The target is uroporphyrinogen-III C-methyltransferase.

Target sequence: MYSIQCKRIYEEKTDKDGFRILTDRLWPRGITKERAALDNWAKEMSPSTFLRKTFNHKEENFPLFEKQYWEELEKNPEKEQFIALVREHLAHENVTLLYATKEERFNQAVVMEGWLKEKLSEEAKEHSA

Starting nanobody, numbered sequentially rather than by an antibody scheme: DVQLVESGGGLVQPGGSLRLSCAASGFTFSDYSMGWFRQAPGKEREFIGAISWRGNIPYYAVSEKGRFTISRDNSKNTLYLQMNSLRPEDTAVYYCAAKLYRLHSIVSGGGLYWGQGTLVTVSS

Computed backbone of the complex, before any changes:
């Protein structure tokens, strides 16, 4: 069974990464496209510039950031295409959401992971009925 | 079916400690964000703190002054609240709550599964 997971982009790529998606809006400093080895750059699905600056990766702001980014994802006109892309790849490989920040626990990739898992879970219930 | 059962409440003297547990069943515990709330007689339900489905780090209400500690044990499907330095104003019914993935929903109190509550009385 394949899974959605989060990983810092500066860690070494492995075969278990599967389909590699960058979730930052800006290209991470100090890494080439060859080293990043992305399969997709979800730039349009990343948090808005305003939201990213408001959050600044502080723990106390994470629930508000999660709420606001979740709302951005729900309203994003490309959301259905993005969900379909992830669903397609999960049929045969893992999907890894990459992020640049050193903060592993409260960042945009973690929020996107939860959001995607919720969306895919809802789809499974609809089709099994 | 989703079930949350709080335990560990009781009578305790001011300055004492209690540890509350919330046993969860009917869902994949590790996929849920969890939280603690309390409701004193005649007052609105008050958010105490939450812990994310991916979190090892709890988030506490701004008013919390570090007397309470939230933790979870996914291997036992249990959420915990350690309460120290208890005061008479901590007297309340304490509730655990759960939401699939969304930590922010715990903080806002929206659309949650709730336990039945456990009574904590702080009195000399």

All structures and binding effects here are predictions, and experiments might show something different.

## Design 1: P58E and H104R

Q: Binder Pro58, in the CDR2 loop, has no steady target contact. His104, in CDR3, lies against target Pro63, Glu66, Lys67 and Trp70, hydrogen bonding to Glu66 through both backbone and side chain. True or false: P58E with H104R weakens binding.

A: True, predicted binding is far weaker, and the starting design remains the incumbent. No reliable bound arrangement emerges. Arginine may fit the histidine's site poorly, though either change could be responsible.

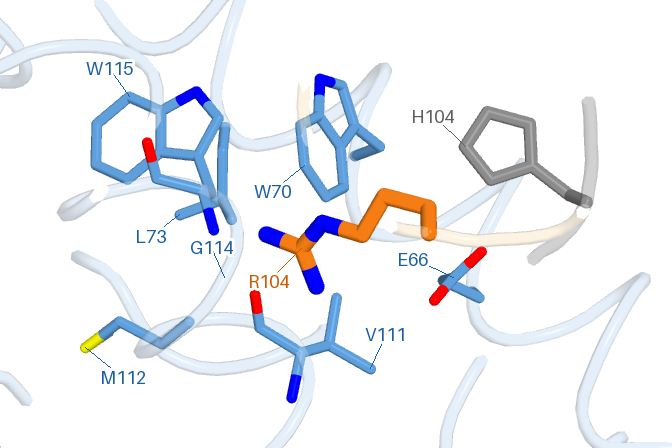
H104R overlaid on the earlier pose near target Glu66 and Trp70, with the old side chain gray, the new one orange and target residues blue. The close-ups each come from a single predicted structure, whose polar contacts are dashed; some don't hold up in repeat predictions, and the text doesn't count them.

## Design 2: R54S and L103F

Q: Binder Arg54, in CDR2, touches target Val110 and forms a salt bridge with Glu113. Binder Leu103, in CDR3, rests on target Phe62 and Pro63, its backbone bonded to Glu66. Do R54S and L103F make a weaker binder?

A: Yes, much weaker in the prediction, so the incumbent stays. The binder shifts position, Ser54 only grazes target Val110, and Phe103 loses target Pro63 while keeping the other contacts. Both the missing salt bridge and the bulkier ring may contribute.

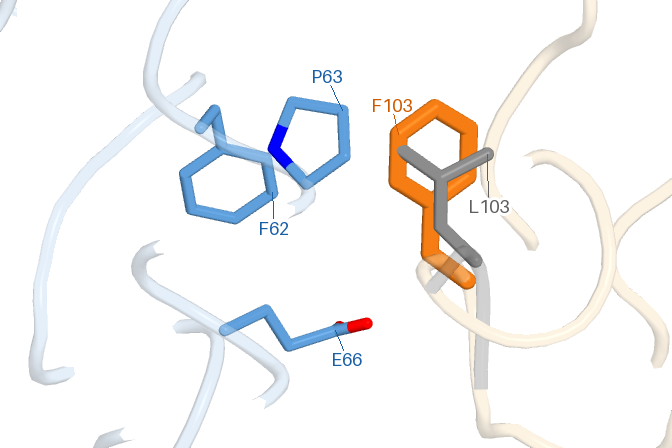
L103F with target Phe62, Pro63 and Glu66.

## Design 3: R54S and G111K

Q: Binder Arg54 meets target Val110 and Glu113, while CDR3's Gly111 has no lasting contact. Do R54S and G111K make the binder stickier?

A: No, it is predicted to be less sticky, and neither change is kept. Neither new residue holds onto the target. Leaving target Glu113 without a positive partner is a likely cost.

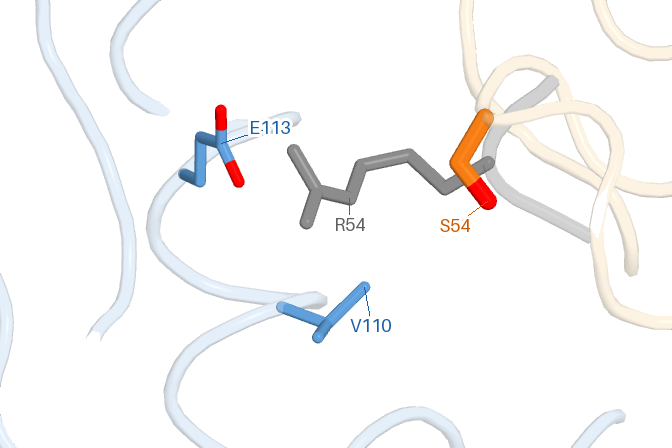
R54S with target Val110 and Glu113.

## Design 4: P58T and S108D

Q: Neither binder Pro58 nor CDR3's Ser108 steadily touches the target. How does binding shift, if at all, with P58T and S108D?

A: Predicted binding shifts upward, making this the incumbent. Asp108 forms a salt bridge with target Lys67, and Thr58 brushes target Glu59. Binder Asn56 gains a backbone hydrogen bond to target Arg105, and Ile57 reaches target Phe62, though binder Trp53 and Arg54 lose some packing. The new charge pair may help, as may freeing CDR2 from proline's rigid ring.

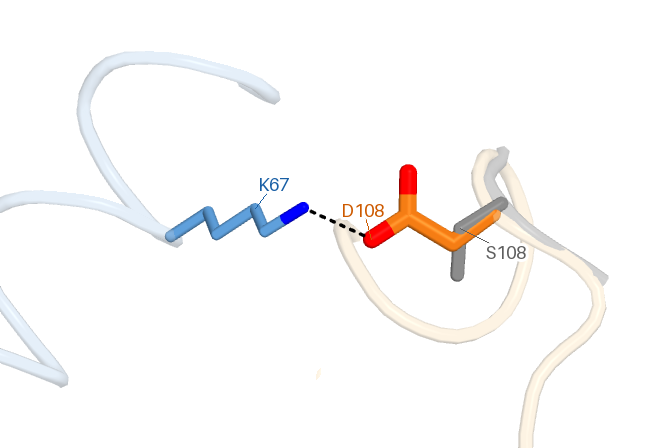
S108D with target Lys67.

## Design 5: R54L and L103I

Q: Binder Arg54 pairs with target Glu113, while Leu103 sits on target Phe62 and bonds through its backbone to Glu66. True or false: R54L with L103I weakens binding.

A: True, computed binding falls sharply, and the incumbent stands. Leu54 only skims target Val110 and Glu113. Ile103 keeps the leucine's contacts, and Thr58 gains a backbone hydrogen bond to target Glu59. The lost salt bridge is the most visible explanation, though isoleucine's branching near the backbone may also matter.

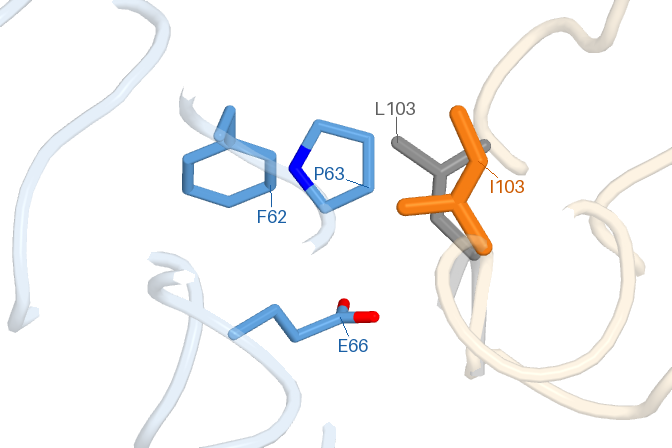
L103I with target Phe62, Pro63 and Glu66.

## Design 6: T58P and H104W

Q: Binder Thr58 grazes target Glu59, and His104 nestles among target Pro63, Glu66, Lys67 and Trp70. Do T58P and H104W make a weaker binder?

A: Yes, it is predicted to be weaker, so both are dropped. Trp104 retains the packing and backbone bond but lacks the side-chain hydrogen bond to target Glu66. Pro58 has no steady contact, and the links from binder Asn56 to target Arg105 and from binder Ile57 to target Phe62 disappear. A larger ring probably cannot compensate for these losses.

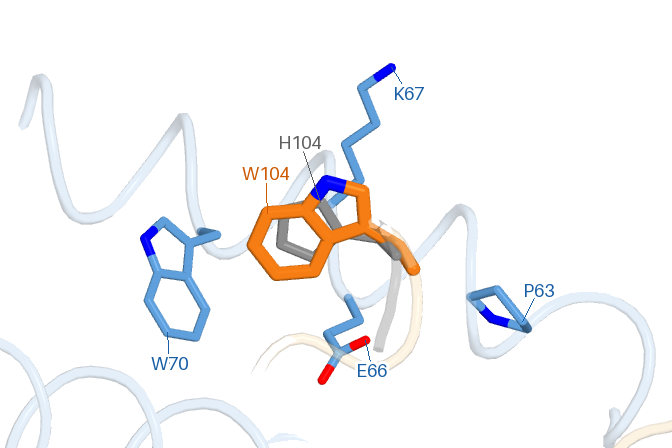
H104W with target Pro63, Glu66, Lys67 and Trp70.

## Design 7: G55R and G110T

Q: Binder Gly55, in CDR2, and Gly110, in CDR3, both lack stable target contacts. Do G55R and G110T make the binder stickier?

A: Yes, it is modelled as stickier and becomes the incumbent. Arg55 lies along target Arg105 and Val110, hydrogen bonds to the backbone of target Glu104, and uses its own backbone to bond to Arg105. Binder Thr58 also gains a backbone bond to target Glu59. Since Thr110 finds no steady partner, the long arginine seems the likelier contributor, although the changes are not tested separately.

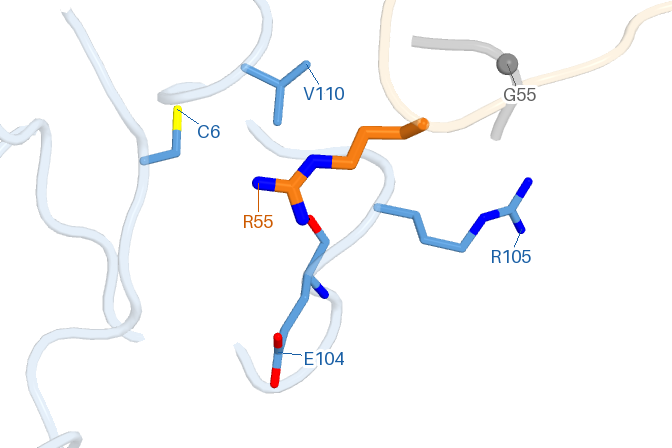
G55R with target Cys6, Glu104, Arg105 and Val110, the old binder overlaid on the new pose.

## Design 8: W53V and T58V

Q: Binder Trp53, in CDR2, covers target Glu113, Gly114 and Lys117, and Thr58's backbone bonds to target Glu59. Can you tell me how binding shifts with W53V and T58V?

A: It shifts far downward in the prediction, leaving the incumbent in place. Val53 has no lasting contact, Val58 merely brushes target Glu59, and binder Arg55 and Asn56 lose their backbone bonds to target Arg105. Valine is probably too small to cover the helix as tryptophan does, and either change may unsettle CDR2.

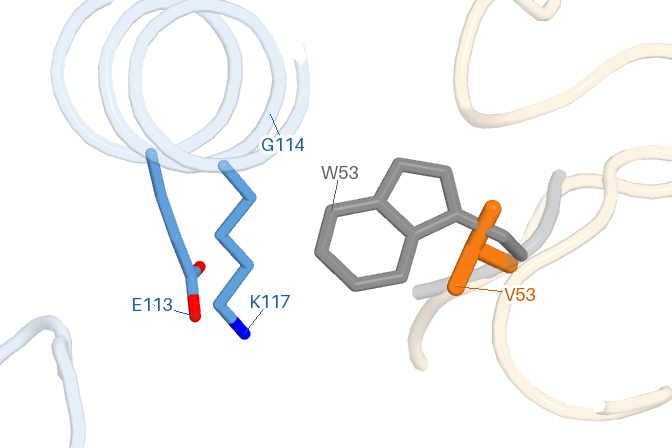
W53V with target Glu113, Gly114 and Lys117.

## Design 9: I57V and R102Y

Q: Binder Ile57, in CDR2, touches target Glu59, Phe62 and Phe106. CDR3's Arg102 leans on target Trp70 and forms a salt bridge with Glu118. True or false: I57V with R102Y weakens binding.

A: True, binding is expected to be much weaker, and the incumbent stays. Val57 keeps the isoleucine's partners and adds target Arg105. Tyr102 touches and hydrogen bonds to target Trp70 and Glu118, while binder His104 loses contact with Trp70. Neutral hydrogen bonds may be a poor substitute for the charge pair.

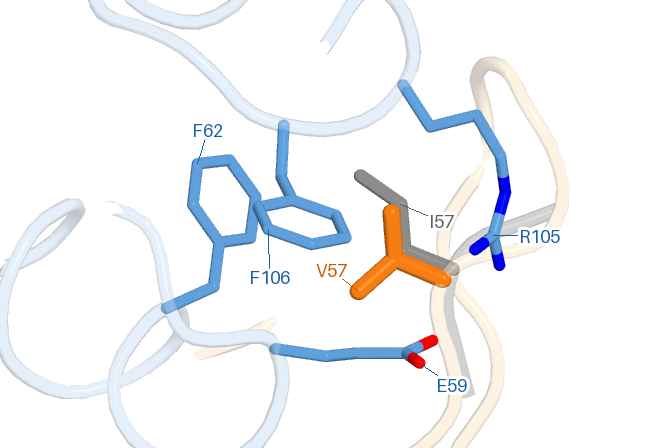
I57V with target Glu59, Phe62, Arg105 and Phe106.

## Design 10: R55E and L103I

Q: Binder Arg55 engages target Glu104, Arg105 and Val110, while binder Leu103 meets target Phe62, Pro63 and Glu66. Do R55E and L103I make a weaker binder?

A: Yes, predicted binding is weaker, and neither change carries forward. Glu55 loses the arginine's hydrogen bonds and scarcely reaches target Arg105, while Ile103 gives up target Pro63. A negative side chain probably sits poorly near target Glu104 and Glu113, and the reduced packing may add to the cost.

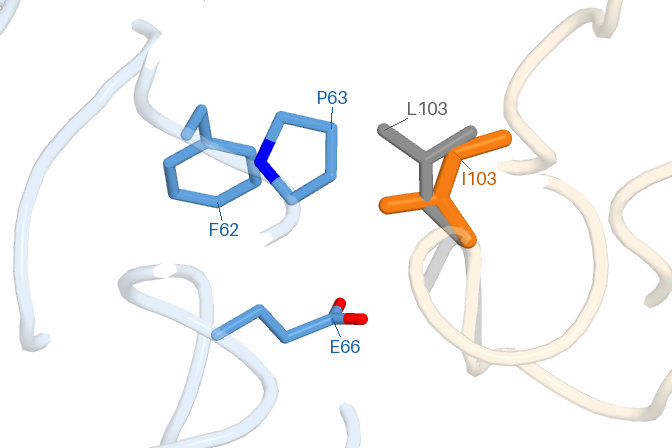
L103I with target Phe62, Pro63 and Glu66.

## Design 11: R54Y and R102Q

Q: Binder Arg54 pairs with target Glu113 but lies near the similarly charged Lys117. Binder Arg102 contacts target Trp70 and Glu118. Do R54Y and R102Q make the binder stickier?

A: No, it is computed to be less sticky, so the incumbent holds. Tyr54 rests on target Val110, and Gln102 stays against target Trp70 while hydrogen bonding to Glu118. Binder Ile57 slips off target Glu59. Giving up both salt bridges probably outweighs the new neutral contacts.

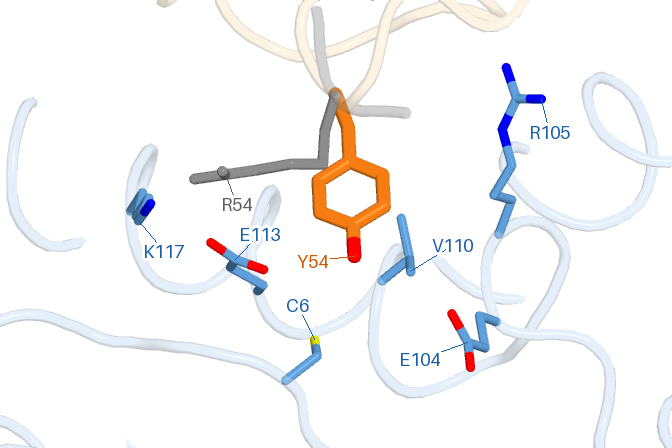
R54Y with target residues including Val110, Glu113 and Lys117.

## Design 12: R55Q and R102L

Q: Binder Arg55 reaches target Glu104, Arg105 and Val110, and binder Arg102 spans target Trp70 and Glu118. How does binding shift, if at all, with R55Q and R102L?

A: Modelled binding shifts steeply downward, and the incumbent remains. Gln55 has no steady contact, and Leu102 retains only target Trp70. These shorter, uncharged side chains seem unable to supply arginine's combination of reach and polar bonding.

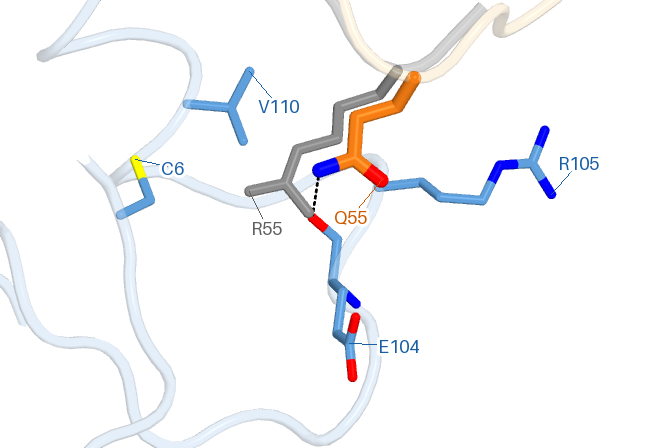
R55Q with target Cys6, Glu104, Arg105 and Val110.

## Design 13: R102S and H104I

Q: Binder Arg102 holds target Trp70 and Glu118, while His104 contacts target Pro63, Glu66, Lys67 and Trp70. True or false: R102S with H104I weakens binding.

A: True, predicted binding is far weaker, and both changes are discarded. The binder cannot be placed with confidence, so its new contacts are unknown. Removing the side chains that bond to target Glu118 and Glu66 plausibly undermines CDR3's grip.

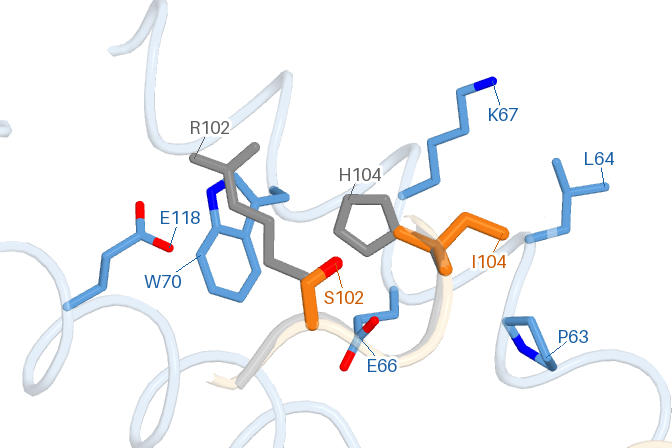
H104I and R102S overlaid on the earlier pose near target Pro63, Glu66, Lys67, Trp70 and Glu118.

## Design 14: R54S and Y59V

Q: Binder Arg54 bridges to target Glu113 close to Lys117, and CDR2's Tyr59 lies on target Glu60 and Pro63. Do R54S and Y59V make a weaker binder?

A: No, a stronger one is predicted, and it becomes the incumbent. Ser54 only grazes target Val110, and Val59 keeps just target Pro63. However, binder Arg55 now forms the salt bridge with target Glu113 and also touches Cys6.

This handover may explain why R54S is tolerated here, since designs 2 and 3 have no Arg55 to take over. Less repulsion from target Lys117 could also help. The contacts do not explain what Y59V contributes.

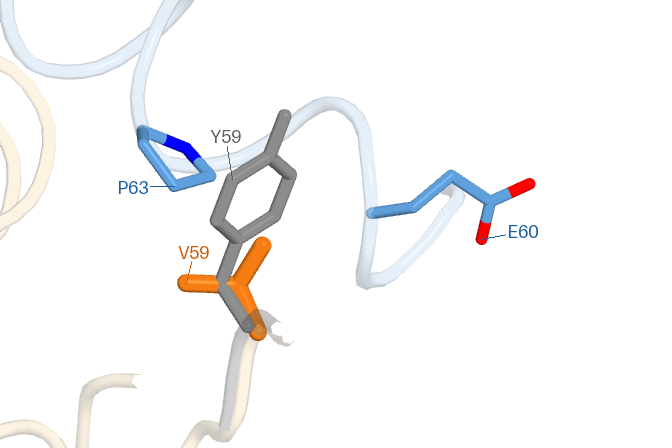
Y59V with target Glu60 and Pro63.

## Design 15: L100R and R102G

Q: Binder Leu100, in CDR3, lightly touches target Glu118 and Ser121, while Arg102 lies on target Trp70 and pairs with Glu118. Do L100R and R102G make the binder stickier?

A: No, it is expected to be less sticky, and the incumbent stays. Arg100 takes over the salt bridge to target Glu118 but sits near the target's positive Lys125. Gly102 hardly reaches target Glu66 and Trp70. Moving the charge probably sacrifices useful packing while adding repulsion.

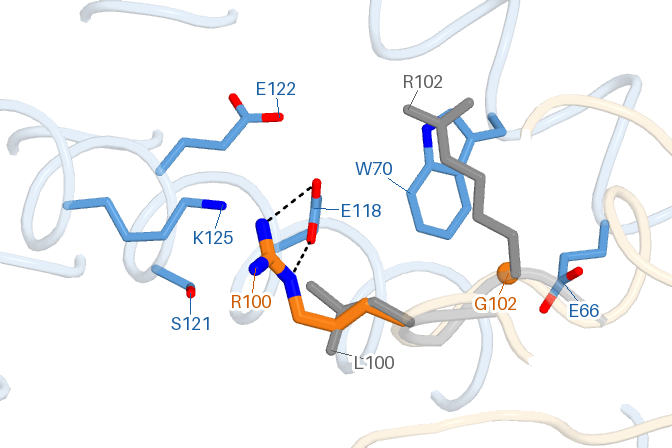
L100R and R102G with target residues including Trp70, Glu118 and Lys125.

## Design 16: R55T and R102I

Q: Binder Arg55 touches target Cys6, Arg105 and Val110 and pairs with Glu113. Binder Arg102 engages target Trp70 and Glu118. Can you tell me how binding shifts with R55T and R102I?

A: Predicted binding shifts far downward, so neither change is kept. Thr55 preserves the backbone bond to target Arg105 and the packing against Arg105 and Val110, and Ile102 still meets target Trp70. Both salt bridges vanish, which suggests that packing alone cannot replace them.

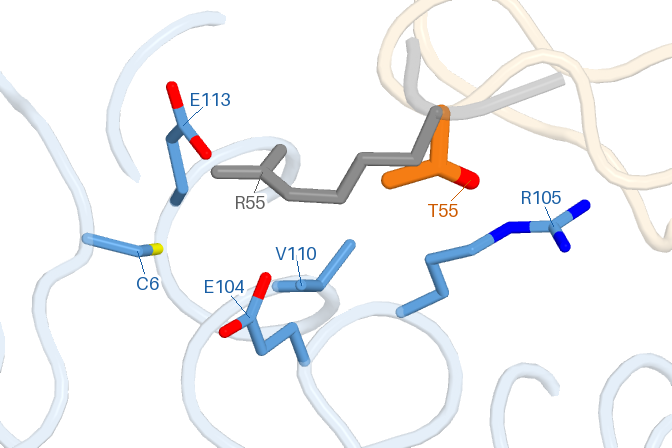
R55T with target Cys6, Glu104, Arg105, Val110 and Glu113.

## The best design

Design 14 ranks highest, with predicted binding far better than the start. It carries R54S, G55R, P58T, Y59V, S108D and G110T.

Final sequence: DVQLVESGGGLVQPGGSLRLSCAASGFTFSDYSMGWFRQAPGKEREFIGAISWSRNITVYAVSEKGRFTISRDNSKNTLYLQMNSLRPEDTAVYYCAAKLYRLHSIVDGTGLYWGQGTLVTVSS

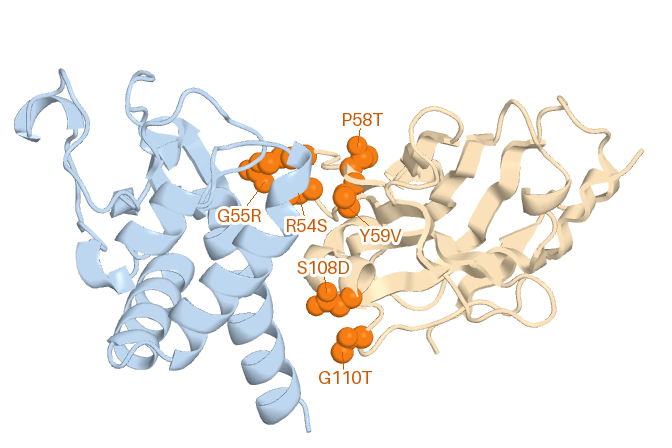
The whole final complex, with the target pale blue, the binder pale orange and side chains that differ from the start as orange spheres.

## What this target wants

The predictions favor matched charges around a packed, mostly helical target surface. Because the changes come in pairs, each single-position preference is an inference.

In CDR3, they favor Arg102, which combines packing on target Trp70 with a salt bridge to Glu118. Leu103 supplies a nonpolar fit to target Phe62 and Pro63, and His104 a compact ring that hydrogen bonds to target Glu66. Val107 also rests on target Pro63, Tyr101 lies against target Lys117 and Glu118, and acidic Asp108 complements target Lys67.

In CDR2, they favor broad Trp53 over target Gly114, nonpolar Ile57 against target Phe62 and Phe106, and an arginine for target Glu113, placed at binder position 55 in the best design. Threonine at binder position 58 accompanies backbone bonds from the loop to target Glu59 and Arg105.

The predictions argue against neutralizing binder Arg55 or Arg102, shrinking Trp53, and replacing Leu103 or His104 with the alternatives tried. Small side chains at binder positions 54 and 59 appear acceptable once Arg55 is there to partner target Glu113.